The target was a protein adenylyltransferase from Euryarchaeota: MKEYQSIKSQVLALLERELPVLRERYGIKTIGIFGSVSRGEDTPESDLDIIYSFRPEMDTYDNLLDLGDFLEDLFQRKVDLVPEEWMSERFRASVMTEAIFCARERGTA

The starting binder was a nanobody, numbered sequentially along its chain: EVQLVESGGGLVQPGGSLRLSCAASGFTFDDYYMSWVRQAPGKGLEWVATISEDGDIKDYVDSVKGRFTISRDNAKKSLYLQMNSLRAEDTAVYYCAKSSYYFSFSPSRGQGTLVTVSS

Here is the predicted structure of the unmutated complex.
């Protein structure tokens, strides 16, 4: 039986690859991961926790559904979506200790 | 396939009440937090309320605390939102959503239910 490997690196690579589509088609301002996948502690049953924000004109329920469908198809895994702007101050602080954002870390080693 | 069907919206005067319902199918309803979100005309999405799997934990956006009550009936696979003391700013399309935990959601396609609060 083959031991499960975390999808962290694959998820980050796929998000970076698809970032132009995420920005152009879905109006993404920011997108990242947090939770067990970001820590490399995921299991085959783990959902993928996504933190995101939209440009204001794209912040609609229909667009969110379309984004969710796209990401679940991309990752072949259930995705939980957390809008950046809805988090409480405490929850935000906790999430930000582990969150990994695409393209927000220019110049990061 | 996950299905969530919202109902119970309508036209109501300020100070009035409405009860929204959401019928769920296609997943193990008892295993998930459930949430209500809304979108007012020309505005972005706003989270309204979340309830835990067994109903023991409920949380609300500040603007609706004391006026709205989220509840669920796991035997009927149904989610509810009792809305009292309605205000014009509560006018929106209301959607229910499956959540894994607080503030997260995995929305599914549905029409939502329109609530219009107008004098």
């Amino acid at each position: 039986m083959k031991e499960y490997q975390s999808i962290k690196s694959q998820v980050l690579a796929l998000l970076e690859r698809e970032l132009p589509v995420l920005r152009e088609r879905y109006g993404i301002k920011t997108i990242g991961i947090f939770g067990s996948v970001s820590r490399g502690e995921d299991t085959p049953e783990s959902d993928l926790d996504i933190i995101y924000s939209f440009r204001p004109e794209m912040d609609t329920y229909d667009n969110l559904l379309d984004l969710g469908d796209f990401l679940e198809d991309l990752f072949q895994r259930k995705v939980d979506l957390v809008p950046e702007e809805w988090m409480s101050e405490r929850f935000r602080a906790s999430v930000m200790t582990e969150a990994i954002f695409c393209a927000r870390e220019r110049g990061t080693a | 396939e996950v299905q969530l069907v919202e109902s119970g919206g309508g036209l109501v005067q300020p100070g009035g009440s409405l009860r929204l319902s959401c019928a769920a199918s296609g997943f193990t309803f008892d295993d998930y937090y459930m949430s209500w979100v809304r979108q007012a005309p020309g505005k972005g999405l706003e989270w309204v309320a979340t309830i835990s799997e067994d109903g023991d934990i409920k949380d609300y956006v500040d603007s609706v605390k004391g006026r709205f009550t989220i509840s669920r009936d796991n035997a009927k696979k149904s989610l509810y939102l009792q809305m009292n003391s309605l205000r014009a700013e509560d006018t929106a399309v209301y959607y229910c959503a499956k959540s894994s935990y607080y503030f997260s959601f995995s929305p599914s396609r549905g029409q939502g239910t329109l609530v219009t609060v107008s004098s």

Every structure here was computed, and every gain, loss or tie is an estimate rather than a measurement.

## Candidate 1: F105T and P107F

Two replacements, F105T and P107F, changed the binder's CDR3 loop. Phe105 had rested against the target's Leu64 and Trp86 and shared a backbone hydrogen bond with its Leu81, while Pro107 had touched target Leu65 and Leu81.

The candidate ranked far lower than its parent sequence, the starting nanobody. No reliable binding arrangement emerged. A small, polar threonine may have suited the hydrophobic surface poorly, but either replacement could have been responsible.

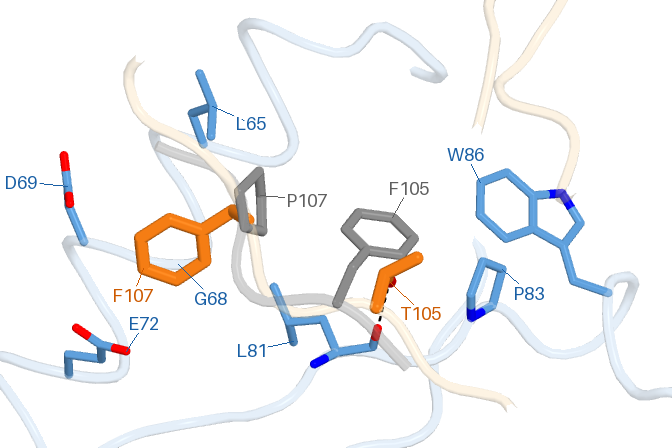
F105T and P107F near target Leu65, Leu81 and Trp86, with old side chains in gray, new ones in orange and target residues in blue. In every panel, a dashed line is a polar contact in that particular model; the text counts only contacts that most of the models share.

## Candidate 2: S104I

S104I put a branched hydrophobic side chain in place of a CDR3 serine that lay against target Asp80.

Predicted affinity fell. Ile104 kept that contact and also reached target Val82, so touching more of the target was not enough. Nonpolar bulk beside a charged aspartate was a plausible cost.

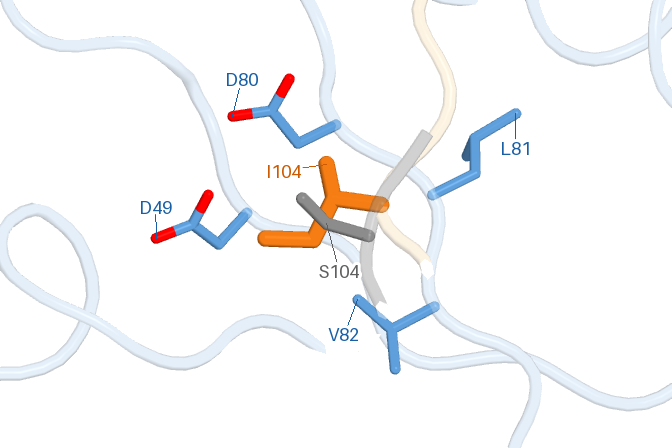
S104I beside target Asp80 and Val82.

## Candidate 3: S104D

With S104D, the same serine next to target Asp80 became an aspartate.

This was a poorer predicted binder than the parent sequence. Asp104 touched target Asp80 and Val82, but brought its negative charge close to those of Asp49 and Asp80, making repulsion a likely explanation. Binder Phe103 also lost contact with target Ser88.

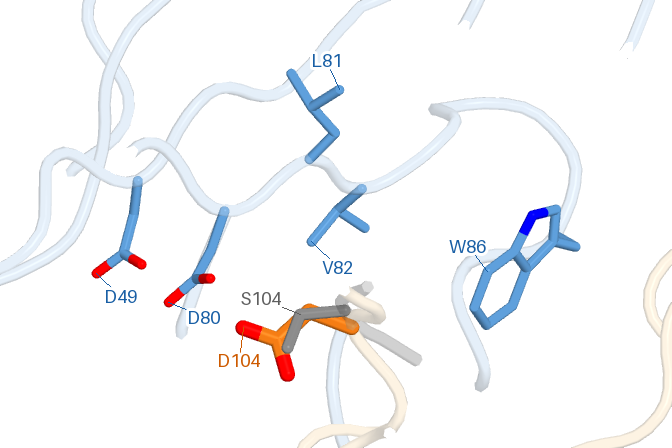
S104D among target Asp49, Asp80 and Val82.

## Candidate 4: S100K and Y101H

Earlier in CDR3, S100K replaced a serine hydrogen-bonded to target Asp80, and Y101H replaced a tyrosine leaning on target Phe91.

The predicted effect was neutral, and the parent sequence stayed. Lys100 only grazed target Asp47 and Asp80, and His101 had no lasting partner. Binder Lys98 was no longer close to target Lys78, so relief from that repulsion may have offset the lost contacts.

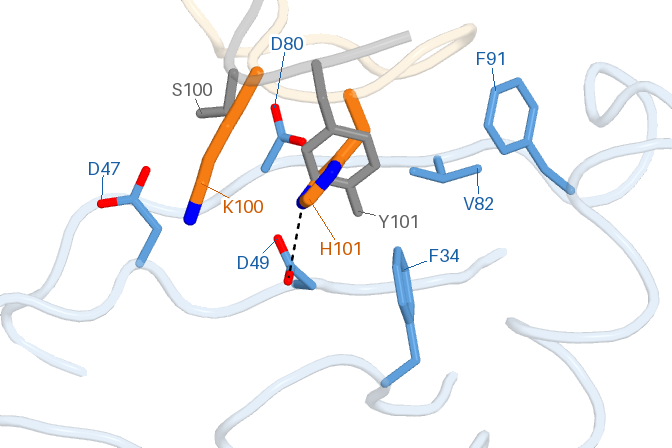
S100K and Y101H with target Asp47, Asp80 and Phe91.

## Candidate 5: S100G and F105P

S100G removed the hydroxyl that bonded to target Asp80. Alongside it, F105P put proline where phenylalanine had met target Leu64, Trp86 and the backbone of Leu81.

Predicted affinity fell sharply, and the binder could not be placed with confidence. Glycine loosens a loop and proline restricts its backbone, so either might have disturbed the shape of CDR3.

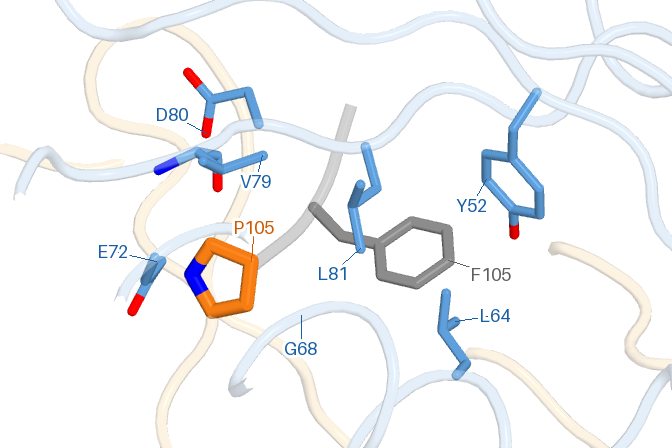
F105P near target Leu64 and Leu81, with the variant laid onto the earlier design's pose.

## Candidate 6: S100T and F105M

S100T added a methyl group to the serine bonded to target Asp80, while F105M swapped the ring against target Leu64 and Trp86 for a flexible chain.

The pair ranked about level with the parent sequence and was not kept. Thr100 made only faint contact with Asp80, but Met105 preserved both hydrophobic contacts and the backbone bond to target Leu81. An aromatic ring therefore seemed dispensable at position 105.

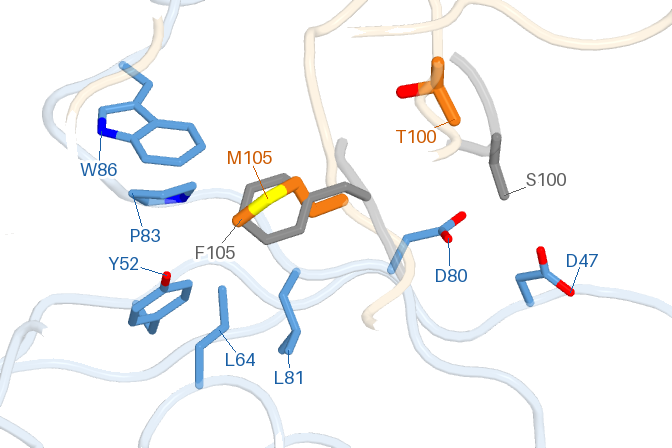
F105M and S100T with target Leu64, Asp80, Leu81 and Trp86.

## Candidate 7: F105P

F105P came alone this time, replacing the phenylalanine that touched target Leu64 and Trp86 and bonded to Leu81.

It underperformed the parent sequence in silico by a wide margin. Pro105 touched Leu81 but lost the backbone bond and both other contacts. Elsewhere, hydrogen bonds from binder Gln39 to target Tyr61 and from binder Ser106 to target Asp80 disappeared, although binder Tyr102 gained a contact with target Val82 and binder Ser104 a bond to Asp80. Proline has no amide hydrogen to donate, which probably undermined the pairing of the two backbones.

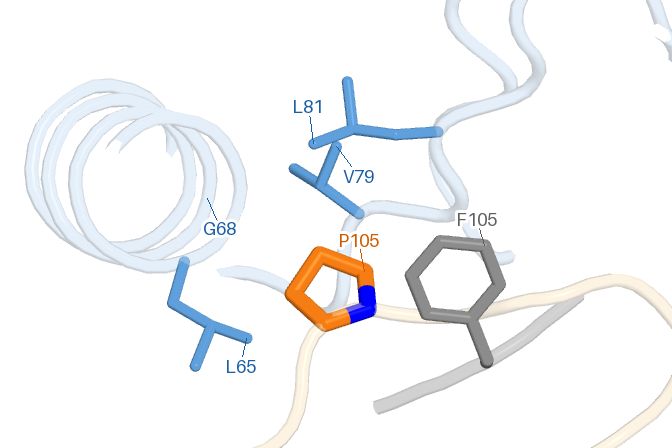
F105P near target Leu65, Val79 and Leu81, with the old binder laid onto the new pose.

## Candidate 8: S104W

S104W introduced the largest side chain where serine had sat against target Asp80.

The predicted effect was negative. Trp104 still touched Asp80, but binder Phe103 parted from target Ser88, and binder Pro107 from target Leu65. Making room for the indole ring may have displaced the loop on both sides.

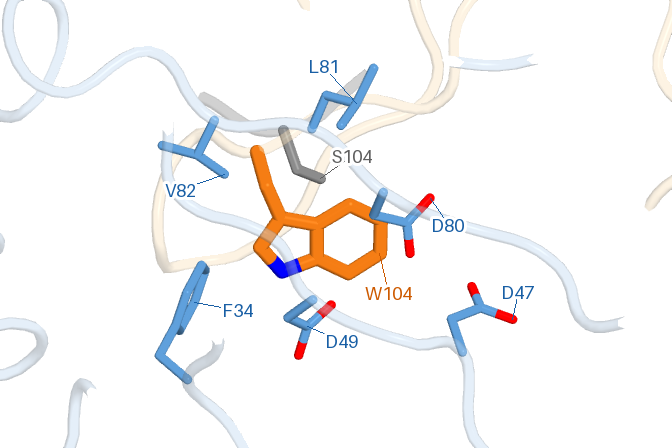
S104W near target Asp49, Asp80 and Val82.

## Candidate 9: D30E and F105P

D30E lengthened a CDR1 residue that had no stable target contact. It was paired with F105P, at the position that met target Leu64, Leu81 and Trp86.

The candidate ranked lower. Glu30 found no partner, and Pro105 retained only the Trp86 contact. The missing backbone bond again offered a likely reason, though the contacts did not explain why the drop was smaller than with proline alone.

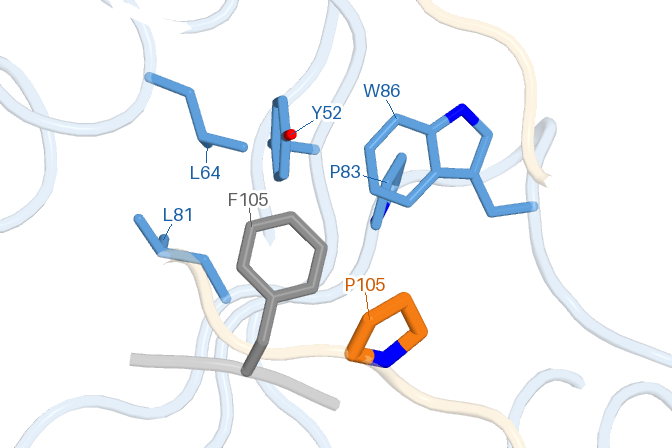
F105P with target Leu64, Leu81 and Trp86.

## Candidate 10: F105I

F105I placed isoleucine where the phenylalanine had nestled against target Leu64 and Trp86 and paired with the Leu81 backbone.

Predicted affinity rose, and this became the parent sequence. Ile105 made the same contacts, backbone bond included, so these alone did not explain the gain. Isoleucine is hydrophobic and favors an extended backbone, a combination that may have suited pairing with the target strand carrying Leu81.

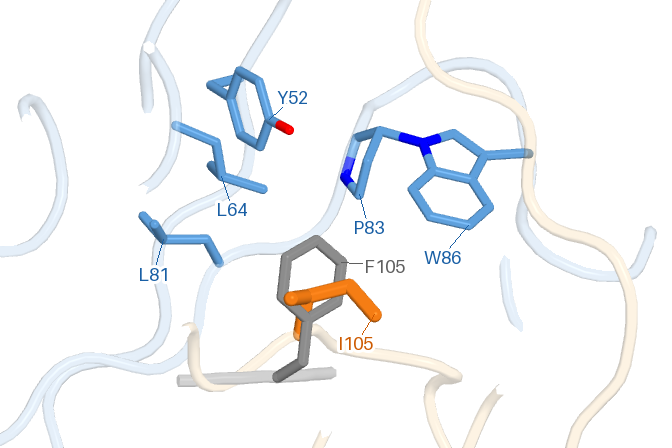
F105I beside target Leu64, Leu81 and Trp86.

## Candidate 11: Y101H and S104G

Y101H changed the ring resting on target Phe91, and S104G removed the side chain next to target Asp80.

Together they outperformed the parent sequence in silico, and both were carried forward. His101 stayed against Phe91, Gly104 lightly brushed target Asp80, Leu81 and Val82, and binder Ser100 regained a hydrogen bond to Asp80 that the parent's model lacked. Glycine may have let the loop settle against the strand, consistent with the losses from larger residues there, but its contribution was not isolated.

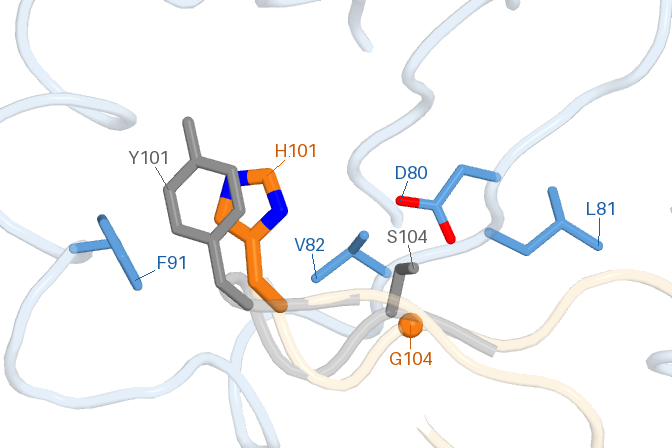
S104G and Y101H with target Asp80, Leu81, Val82 and Phe91.

## Candidate 12: H101L and P107D

H101L replaced the histidine on target Phe91. P107D put a charge in place of a proline that, in this parent sequence, touched target Gly68, Val79 and Leu81.

The result was a much poorer predicted binder. Leu101 scarcely reached Phe91, and Asp107 traded the proline's contacts for a salt bridge with target Lys78. Binder Arg109 also gained a bond to the backbone of target Leu65. These polar gains apparently could not repay the lost hydrophobic packing, though the blame could not be assigned to one replacement.

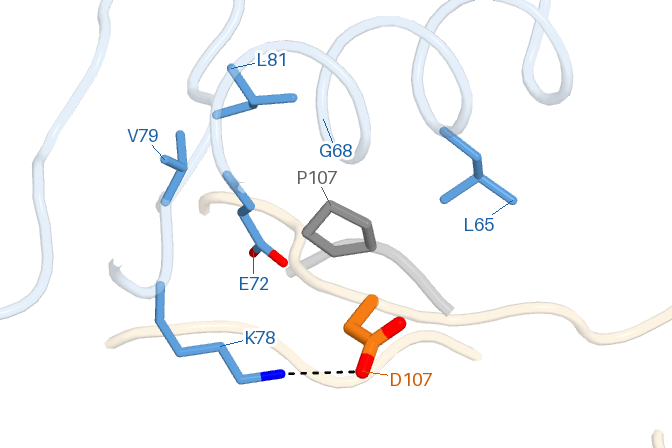
P107D near target Gly68, Lys78, Val79 and Leu81.

## Candidate 13: A97Y and G104Y

A97Y and G104Y added two tyrosines to CDR3. Ala97 had only skimmed target Tyr61, as Gly104 had target Asp80, Leu81 and Val82.

Predicted affinity fell. Tyr97 reached target Trp86, and Tyr104 spread across target Phe34, Asp49, Asp80 and Val82. Binder Leu45 and Phe103 gained contacts too, but His101 and Tyr102 both lost target Phe91, and Tyr102 also lost Phe34. The ring at 104 may have crowded out its neighbors, although Tyr97 could have contributed.

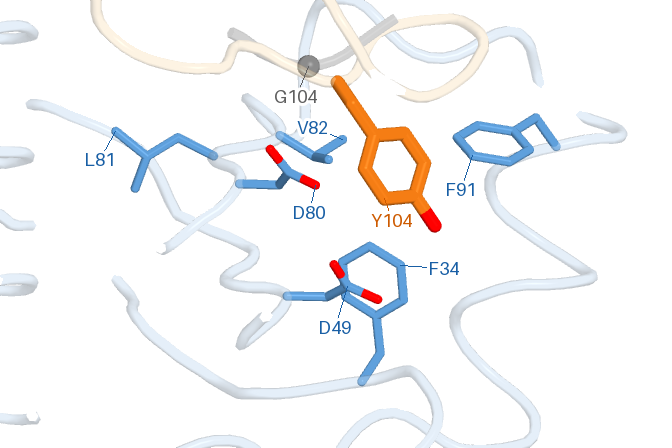
G104Y among target Phe34, Asp49, Asp80 and Val82.

## Candidate 14: D59E and H101M

D59E altered the binder's Asp59, a CDR2 residue without a steady target partner, while H101M replaced the histidine against target Phe91.

This candidate ranked higher and became the parent sequence. Glu59 made no lasting contact either. Met101 kept the Phe91 contact and added a hydrogen bond from its backbone to target Ser88. A flexible hydrophobic chain could plausibly follow the aromatic ring while letting that bond form, but methionine was not tested alone.

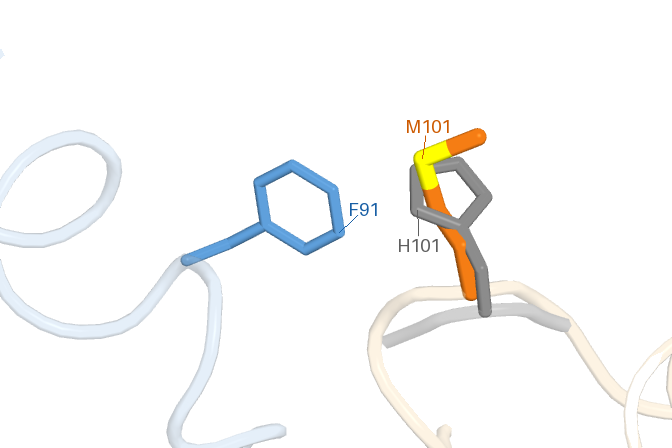
H101M beside target Phe91.

## Candidate 15: S100H and M101H

S100H and M101H installed adjacent histidines. Ser100 had bonded to target Asp80, and Met101 had engaged target Ser88 and Phe91.

The pair underperformed in silico. His100 hydrogen-bonded to target Asp47 and, through its backbone, to Asp80. His101 left Ser88 and Phe91 to bond with target Asp49 and touch Asp80, while binder Tyr102 lost target Phe34. The loop seemed to have been drawn toward the acidic patch at the expense of more useful aromatic contacts.

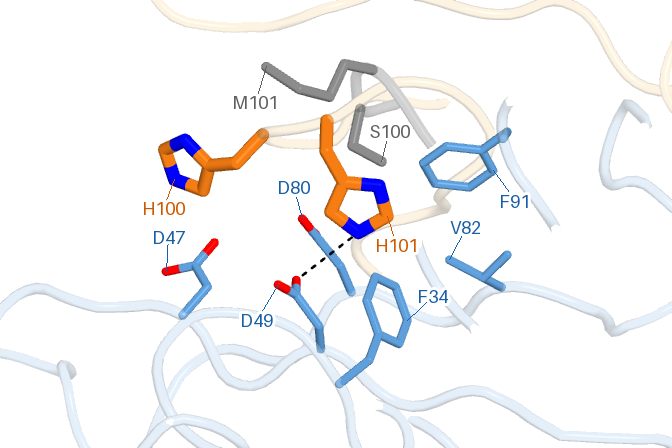
M101H and S100H with target Asp47, Asp49, Asp80 and Phe91.

## Candidate 16: S52N and M101H

S52N changed a CDR2 serine that made no consistent target contact, and M101H again replaced the methionine at target Ser88 and Phe91.

The predicted effect was negative. Asn52 gained no partner, while His101 lacked the Ser88 bond and hardly met Phe91. That supported a preference for methionine at 101, without excluding an indirect effect of Asn52.

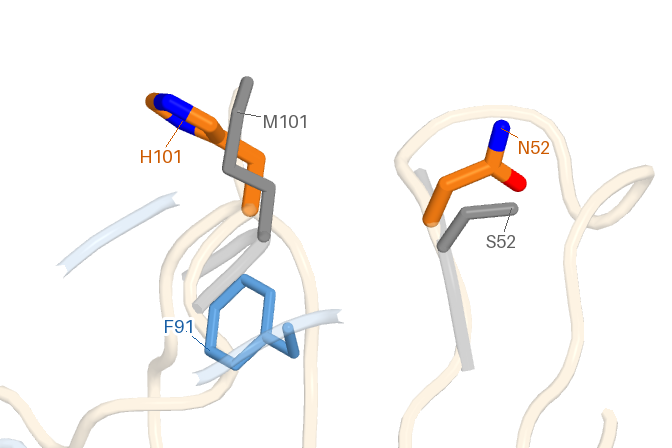
M101H and S52N, shown with target Phe91.

## The final design

Candidate 14 was the best overall. Carrying D59E, Y101M, S104G and F105I, it ranked far higher than the starting nanobody and had a confidently predicted interface.

Its sequence was: EVQLVESGGGLVQPGGSLRLSCAASGFTFDDYYMSWVRQAPGKGLEWVATISEDGDIKEYVDSVKGRFTISRDNAKKSLYLQMNSLRAEDTAVYYCAKSSMYFGISPSRGQGTLVTVSS

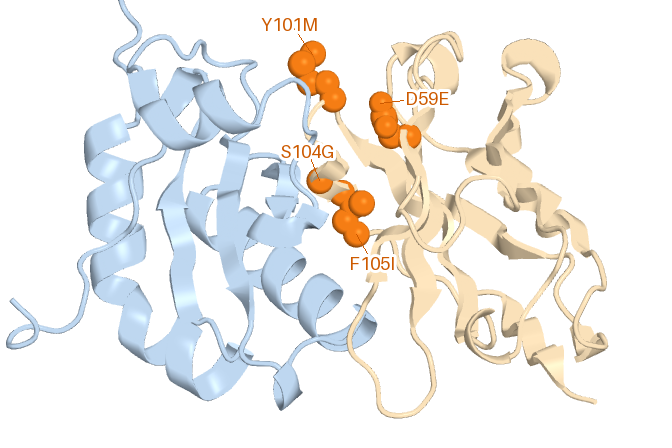
The whole final complex, with the target in pale blue, the binder in pale orange and side chains that differ from the start as orange spheres.

## What the predictions favored

Part of the modelled interface came from the nanobody's framework, where no replacements were tried. Binder Val37, Leu45, Trp47 and Tyr95 together covered target Tyr61 and Trp86. Binder Gln39 bonded to the target backbone at Asp59 and Tyr61, and binder Arg109 formed salt bridges with target Asp66 and Asp69.

In CDR3, the predictions favored a hydrophobic residue at 105 that could meet target Leu64 and Trp86 while pairing with the Leu81 backbone. Isoleucine did this best. With less certainty, since the replacements came in pairs, they favored glycine at 104, methionine at 101 against target Phe91, proline at 107 against target Leu65 and Leu81, and serine at 100 for target Asp80. The binder's unchanged Tyr102 ended up in a hydrophobic patch of target Phe34, Val82, Met87, Phe91 and Val95.

The predictions disfavored proline at 105, bulk or negative charge at 104, and new polar bonds that came at the cost of the loop's hydrophobic contacts.